# Substitutions in a minibinder against 2-amino-4-hydroxy-6-hydroxymethyldihydropteridine diphosphokinase

Target sequence: MFLATTVYLGLGSNLGSRLRNLSAARRRLREKGIRIRRQSRVIETEPWGITDQPRFLNQVVEGEWSGTPRQLLKAAKEVEREGGRTRTRRWGPRVIDVDILLFGDQRIAMGDLVIPHPRITARPFVVQSLEELGLKKSPRSPRLRRDFAATPKRAAR

Starting minibinder: DPDERRFANIFRMYLIERAGYLESIRAAAREGDRELARAYFRQLLEVERDFADERRRFLRRQRAR

Predicted complex (target, then binder):
Amino acid sequence: MFLATTVYLGLGSNLGSRLRNLSAARRRLREKGIRIRRQSRVIETEPWGITDQPRFLNQVVEGEWSGTPRQLLKAAKEVEREGGRTRTRRWGPRVIDVDILLFGDQRIAMGDLVIPHPRITARPFVVQSLEELGLKKSPRSPRLRRDFAATPKRAAR
Amino acid sequence: DPDERRFANIFRMYLIERAGYLESIRAAAREGDRELARAYFRQLLEVERDFADERRRFLRRQRAR
């Protein structure tokens, strides 16, 4: 028996049919058992290198997950592989990235699974997408997950 | 120079990632979460290694010209 946990995943693509890659990633995440509840708008951002790589399309999805964080990581890696992700250098182009940004309110430090994801602090548009999905950020610091709490849903819409 | 421009962009992204990891390490340490701080640090070491590799590639290309 596993309780569902609200999770936030970052999706990115700058190679191939970028919108199709994001859509396929969302579909594959659902097939892996992630119940996607909301998704941010898609944002186009500069690649890591300005001139020689296509621009990224990025999106954050909010979903429910009934498994463990390790199982979610496995699912995310499988979605990347199924989307055609090949070996690439850290700052090279990729068909699809799937990052686990947040796993409920948990702090996780298990080898290659570190949550809150370290790239949240390095990418301002990730913070904007999380806020779009109802997570409030501390007025003073855009730093750690404790600065991100679900904005109380308005009682009236 | 295309190679120089590409490396300059990689260096910029490296500095941004490094700054983010350092912030995360410091914040985790302030909250007493030593395991999380160590995890961020180990990932930062991977970033450092990848940047060193990119720097070596760049310097090698400059010498070949």

Every structure and binding outcome described here was predicted by computation, and none was measured.

## 1. N9Y and R57E

In the starting design, the first reference, N9 on helix 1 touched target I50, and R57 on helix 2 lay against the like-charged target R89. Substituting both left predicted binding essentially unchanged, and neither was kept. Y9 reached target P47, T51 and Q53, whereas E57 found no lasting partner despite its complementary charge.

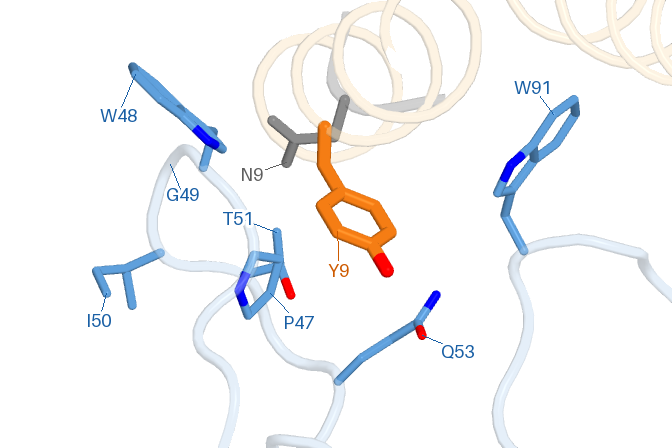
N9Y near target P47, I50, T51 and Q53, with the old side chain gray, the new one orange and target residues blue. Only one of the repeated predictions is pictured each time, with dashes for its possible hydrogen bonds; a bond that most other predictions lack is treated as absent in the text.

## 2. R6K and E23D

Both substitutions conserved charge on helix 1, where R6 sat near target R89 and E23 had no regular contact. The variant was about as likely to bind, by the model, so the reference stood. Neither new side chain engaged the target, which probably explains the indifference.

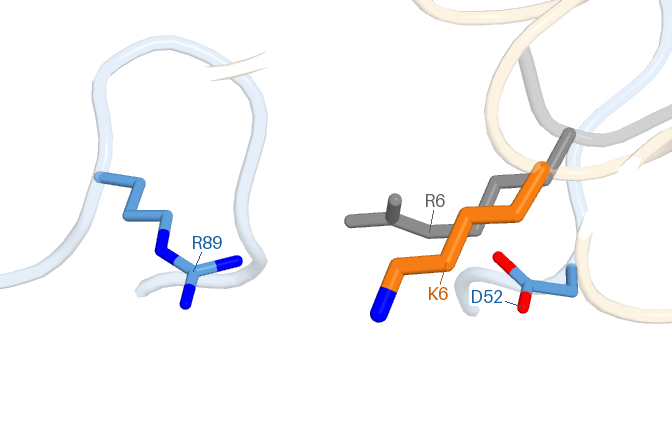
R6K with target D52 and R89.

## 3. N9T, Y21F, E31Q and R57Q

The replaced residues had met target I50 (N9), P118 (Y21), R107 (E31, through a salt bridge) and R89 (R57). Predicted binding was weaker, and the set was dropped. T9 and Q57 hydrogen-bonded to target D52 and R89, respectively, and F21 retained P118. However, neutral Q31 lost target R107 and binder G20 lost its backbone hydrogen bond to target T121, losses that may have outweighed the gains.

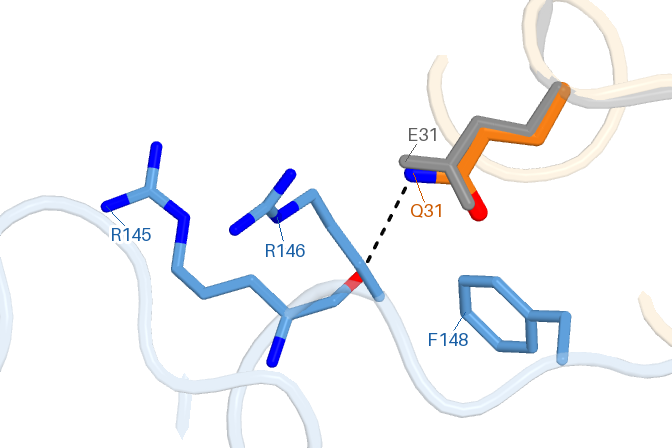
E31Q near target R145, R146 and F148, with the old binder overlaid on the new pose.

## 4. R6D, N9F, E17D and S24M

Along helix 1, R6 neighbored target R89, N9 touched I50, E17 hydrogen-bonded to W91, and S24 grazed P118 and T121. Together these substitutions were predicted to destabilize the complex and were not retained. F9 reached target P47, Q53 and F56, D17 paired with R119, and M24 met P118. The binder also shifted, losing contacts with target W48 and T121, which may account for the decline.

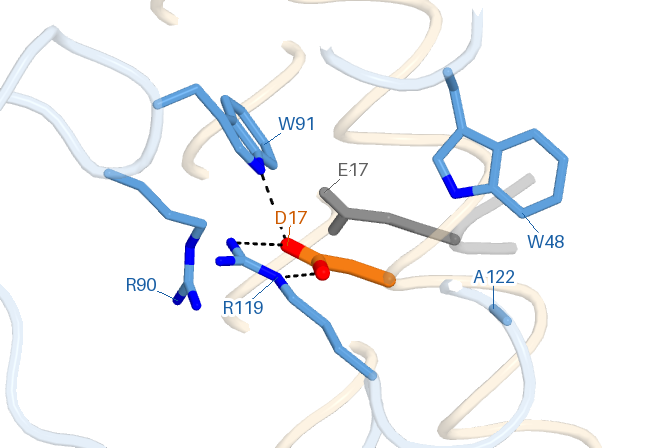
E17D with target W48, R90, W91 and R119.

## 5. N9F and E17D

Two of the preceding substitutions were tested without the others, again replacing the residues that met target I50 and W91. This variant was more likely to bind, by the model, and became the reference. F9 rested against P47 and Q53 in a target loop. The shorter D17 kept the hydrogen bond to target W91 and added a salt bridge to R123. Either could explain the gain, and the contrast with variant 4 implicated R6D, S24M or both in that setting.

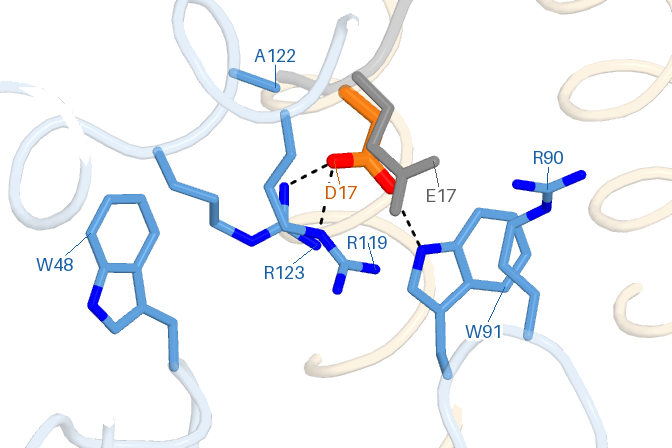
E17D with target W91, R119 and R123.

## 6. R12H, M13Q, E31H and D33S

R12 skimmed target G49 and I50, M13 lay against W91, and both E31 and the loop residue D33 formed salt bridges with target R107. The variant had weaker predicted binding and was set aside. H12 and Q13 gained hydrogen bonds to target W48 and R123, respectively, but H31 and S33 left R107 without its acidic partners, a plausible cost.

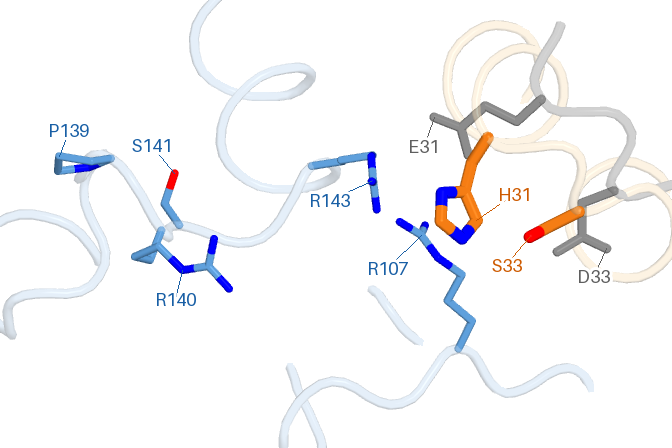
E31H and D33S near target R107, R140 and R143.

## 7. R12H, G20E and R57L

R12 had only marginal contact, the G20 backbone hydrogen-bonded to target T121, and R57 adjoined target R89. By the model, the variant was less likely to bind, and it was not pursued. E20 formed salt bridges with target R119 and R123, but the T121 bond disappeared, as did the contact between binder L36 and target R107. A long side chain may fit poorly where the helices approach closely, although G20E was not tested alone.

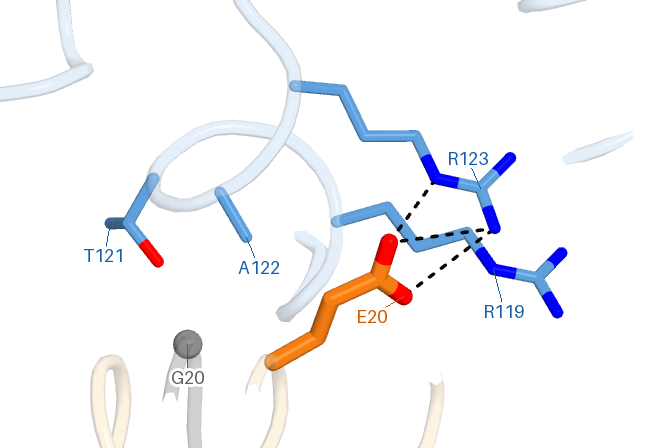
G20E with target R119, T121, A122 and R123.

## 8. I16Q, E23R and E31D

On helix 1, I16 touched target W48, E23 had no steady partner, and E31 paired with target R107. The substitutions were predicted to stabilize the complex, and all were carried into a new reference. R23 hydrogen-bonded to the backbone of target T121, perhaps the main benefit. D31 preserved the R107 salt bridge while binder D33 lost its own, and Q16 only brushed target A122 and R123.

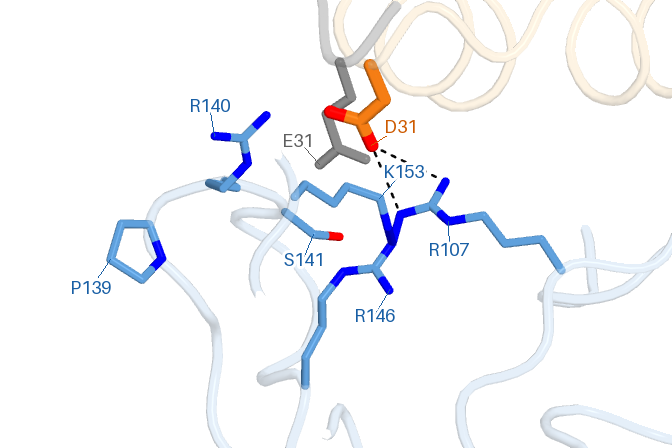
E31D near target R107, R140 and R146.

## 9. E35D, E46Q and R57H

On helix 2, E35 and E46 made glancing contact with target A109 and R90, respectively, and R57 lay against R89. Predicted binding hardly moved, leaving the reference in place. All the new side chains touched the target only lightly, suggesting that these positions contributed little.

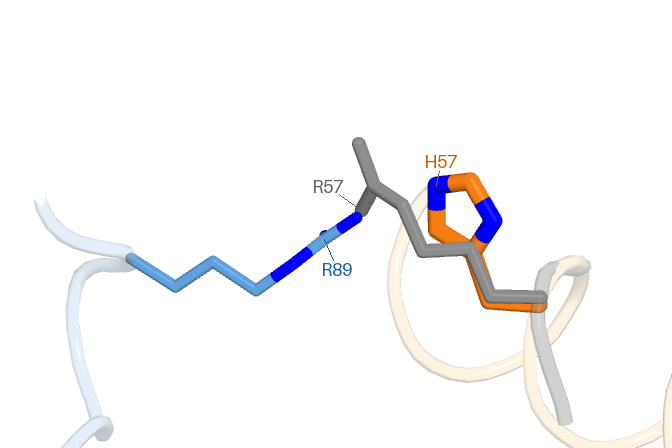
R57H with target R89.

## 10. R5E and D17N

R5 touched target I50 and formed a salt bridge with D52, while D17 linked target W91 and R123. The variant was far less likely to bind, by the model, and was discarded. No reliable pose emerged, so new contacts could not be assigned. Chemically, E5 could repel target D52, and neutral N17 could not form a salt bridge with R123.

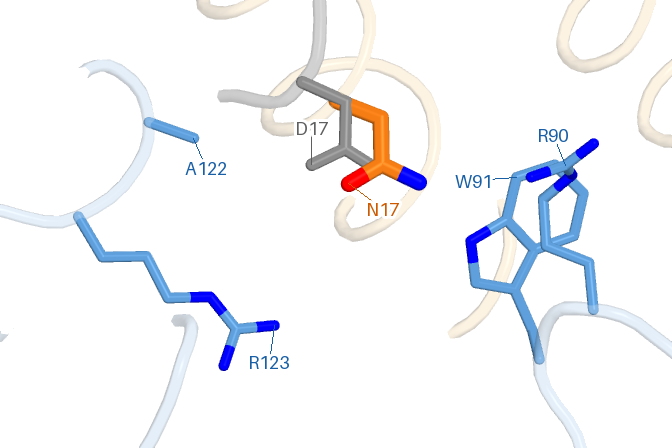
D17N with target R90, W91 and R123.

## 11. D17Q and V47L

D17 and V47 both contacted target W91 from different helices, with D17 also engaging R123 and V47 touching R90. Predicted binding was much weaker, and the reference was unchanged. Q17 kept the W91 hydrogen bond but lost the salt bridge, while L47 retained valine's partners. The missing charge, added bulk beside the indole ring, or both may have been responsible.

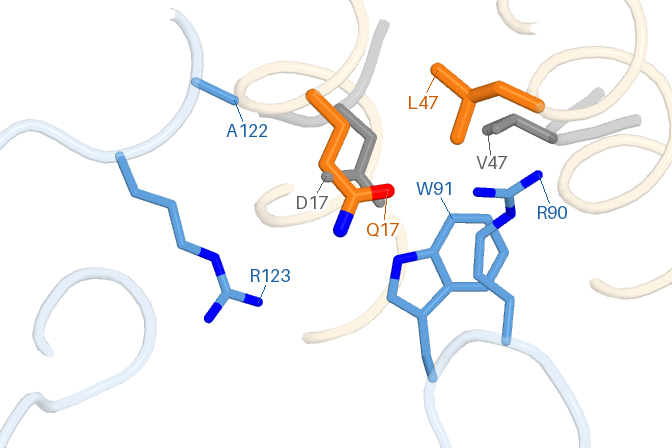
D17Q and V47L with target R90, W91 and R123.

## 12. P2H, I10K, D31Y and V47E

P2 grazed target D52, I10 and V47 flanked target W91, and D31 paired with R107. These substitutions were predicted to destabilize the complex severely, and none was kept. The binder could not be placed with confidence. Putting charges into the nonpolar surface around W91 was a likely liability, as was removing the acid at position 31.

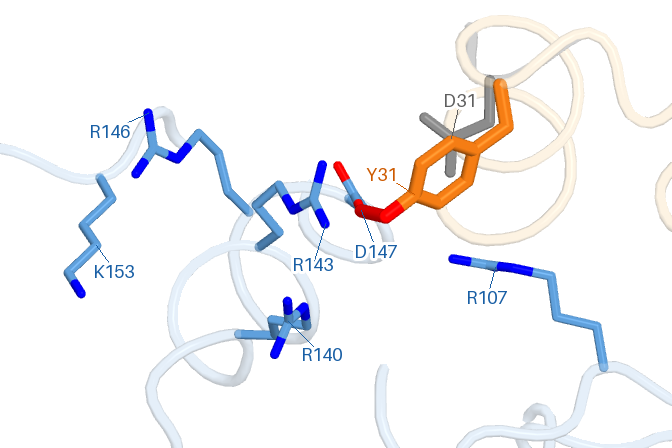
D31Y near target R107, R143 and R146.

## 13. F9M, D31N and R57H

F9 covered target P47, T51 and Q53, D31 paired with R107, and R57 adjoined R89. The model rated binding less likely, so the reference remained. M9 kept the same partners, but N31 scarcely reached target R107. Since R57H had been tolerated in variant 9, the lost salt bridge or the lost aromatic ring seemed a likelier cause.

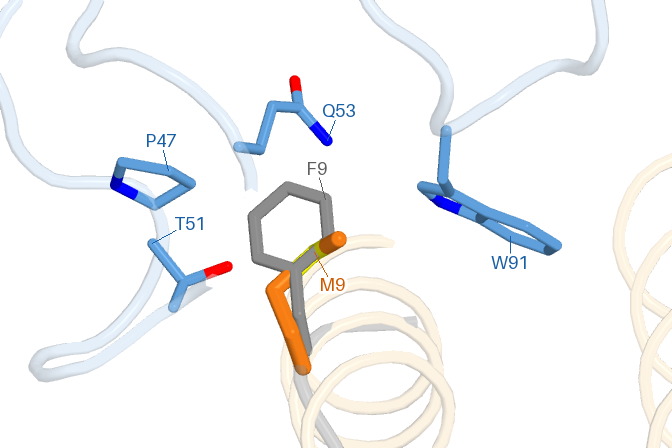
F9M with target P47, T51 and Q53.

## 14. Y40L and Q43M

Both helix 2 residues contacted V114 on a target strand, and Y40 also touched P118 and hydrogen-bonded to the P116 backbone. Weaker predicted binding followed, and the pair was dropped. L40 and M43 each met target V114 and P118, but leucine lacked a hydroxyl for the hydrogen bond. That loss may have mattered, as may binder A39 losing target V114.

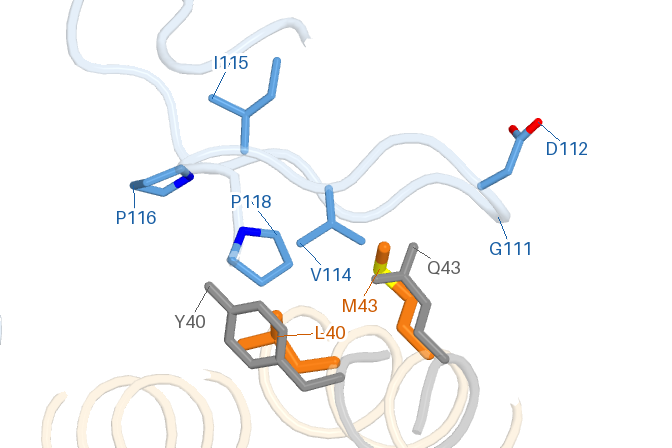
Y40L and Q43M with target V114, P116 and P118.

## 15. F9Y, R12F, G20A and Y21L

F9 and R12 lay against the target loop around P47, G20 bonded to target T121, and Y21 touched P118. The predicted stability of the complex was about the same, and the substitutions were not adopted. Y9 and F12 stayed on the loop, and L21 kept P118. A20 exchanged the T121 bond for contact with target A122, while binder E46 gained a salt bridge to target R90, so gains and losses may have balanced.

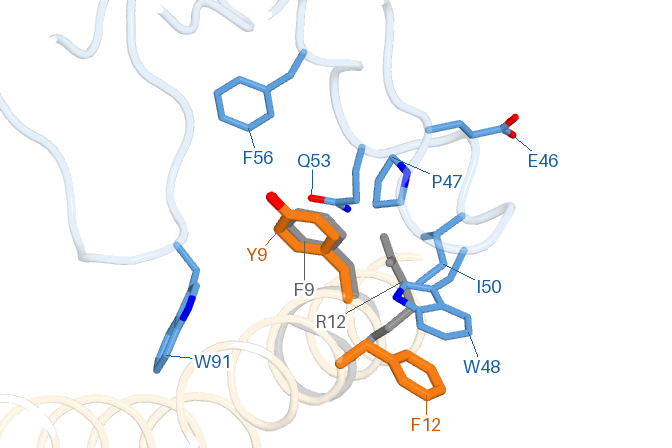
F9Y and R12F with target P47, W48, I50 and Q53.

## 16. R6H, Q16N and R23F

R6 sat near target R89, Q16 brushed A122 and R123, and R23 hydrogen-bonded to the T121 backbone. The variant was less likely to bind, by the model, and was not kept. H6 bonded to target D52, N16 touched W48, and F23 lay against T121 and P142. Losing the R23 hydrogen bond was a possible cost, but with so many contacts gained, the interface did not clearly explain the result.

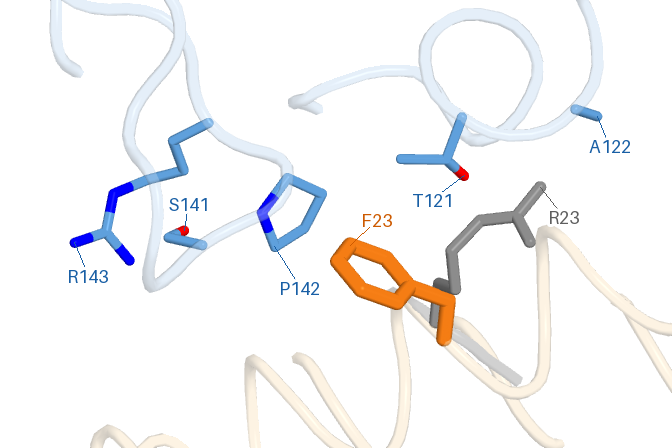
R23F with target T121, A122 and P142.

## 17. S24M, A27L, Q43L and Q62M

S24 hydrogen-bonded to target T121 and Q43 touched V114, whereas A27 and Q62 had no persistent contacts. Predicted binding was stronger, making this variant the reference. M24 nestled among target P116, P118, T121 and F148, L27 reached D147, and L43 spanned V114 and P118. M62 remained unengaged. Binder R23 moved its hydrogen bond to the target D147 backbone, and binder R30 gained a salt bridge with D147. Broader nonpolar burial probably helped, although S24M had also appeared in the weaker variant 4 and could not be credited alone.

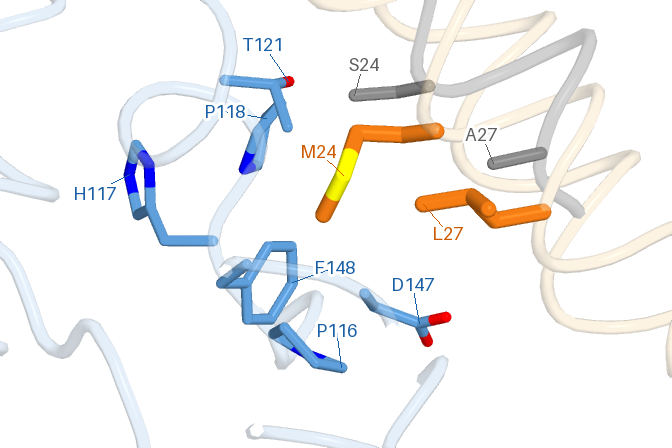
S24M and A27L with target P118, T121, D147 and F148.

## 18. E46D, V47W and E54V

On helix 2, E46 grazed target R90, V47 contacted R90 and W91, and E54 touched W91 while forming a salt bridge with R89. A large destabilization of the complex was predicted, and the reference was retained. D46 and V54 made no lasting contacts. W47 reached target W48, W91 and R119, and binder M13 lost W91. Crowding around that tryptophan and loss of the R89 salt bridge were both plausible causes.

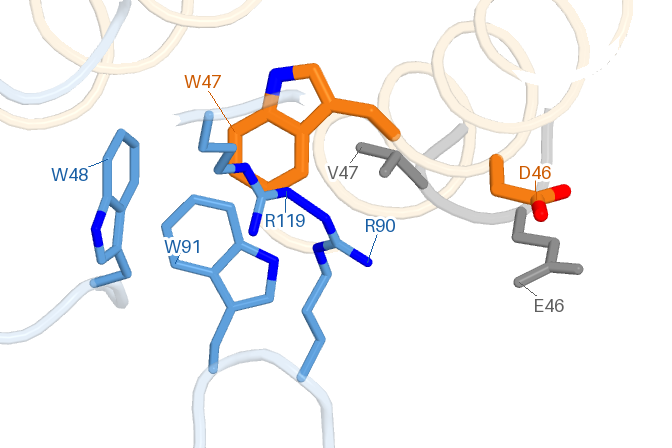
V47W and E46D with target W48, R90, W91 and R119.

## 19. L36M and L43P

L36 rested against target R107, and L43 covered V114 and P118. By the model, binding became far less likely, and neither substitution was kept. M36 extended to target I108 and A109, but P43 lost contact altogether. Proline lacks the amide hydrogen needed for helical hydrogen bonding, so it may also have distorted helix 2.

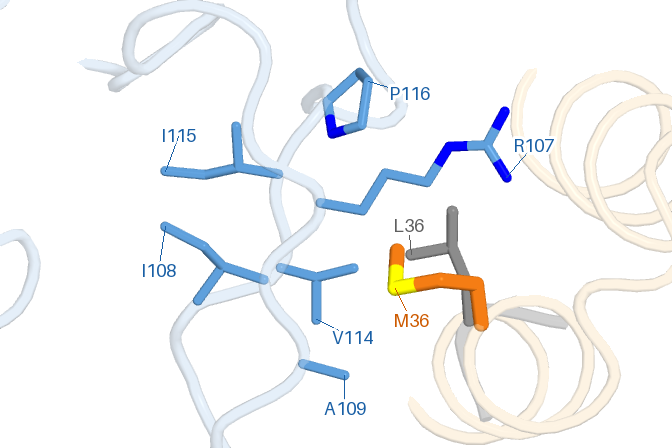
L36M with target R107, I108 and A109.

## Final design and predicted preferences

Variant 17 was the best overall, with much stronger predicted binding than the starting design and a confidently modelled interface. It carried N9F, I16Q, E17D, E23R, S24M, A27L, E31D, Q43L and Q62M.

Final sequence: DPDERRFAFIFRMYLQDRAGYLRMIRLAARDGDRELARAYFRLLLEVERDFADERRRFLRRMRAR

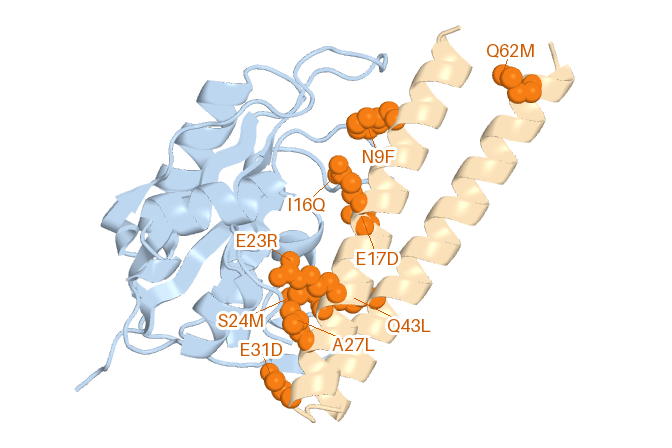
The final complex, with the target pale blue, the binder pale orange and side chains that differ from the start as orange spheres.

The predictions favored enclosing target W91 with binder I10, M13, Y14, V47 and F51, while D17 hydrogen-bonded to it and paired with target R123. Acidic binder residues suited the other target arginines: D31 and D33 for R107, and D50 and E54 for R90 and R89. The target surface around V114, P118 and F148 favored nonpolar M24 and L43, together with Y40 and its hydrogen bond to the P116 backbone. An aromatic residue at binder position 9 suited the target loop around P47, and basic R23 and R30 complemented target D147.

Because substitutions were always grouped, individual effects remained inferences. Even so, the predictions argued against removing the acids at binder positions 17, 31 and 54, enlarging or charging V47, putting a long side chain at position 20, or placing proline within helix 2. Additional contacts alone did not ensure stronger predicted binding.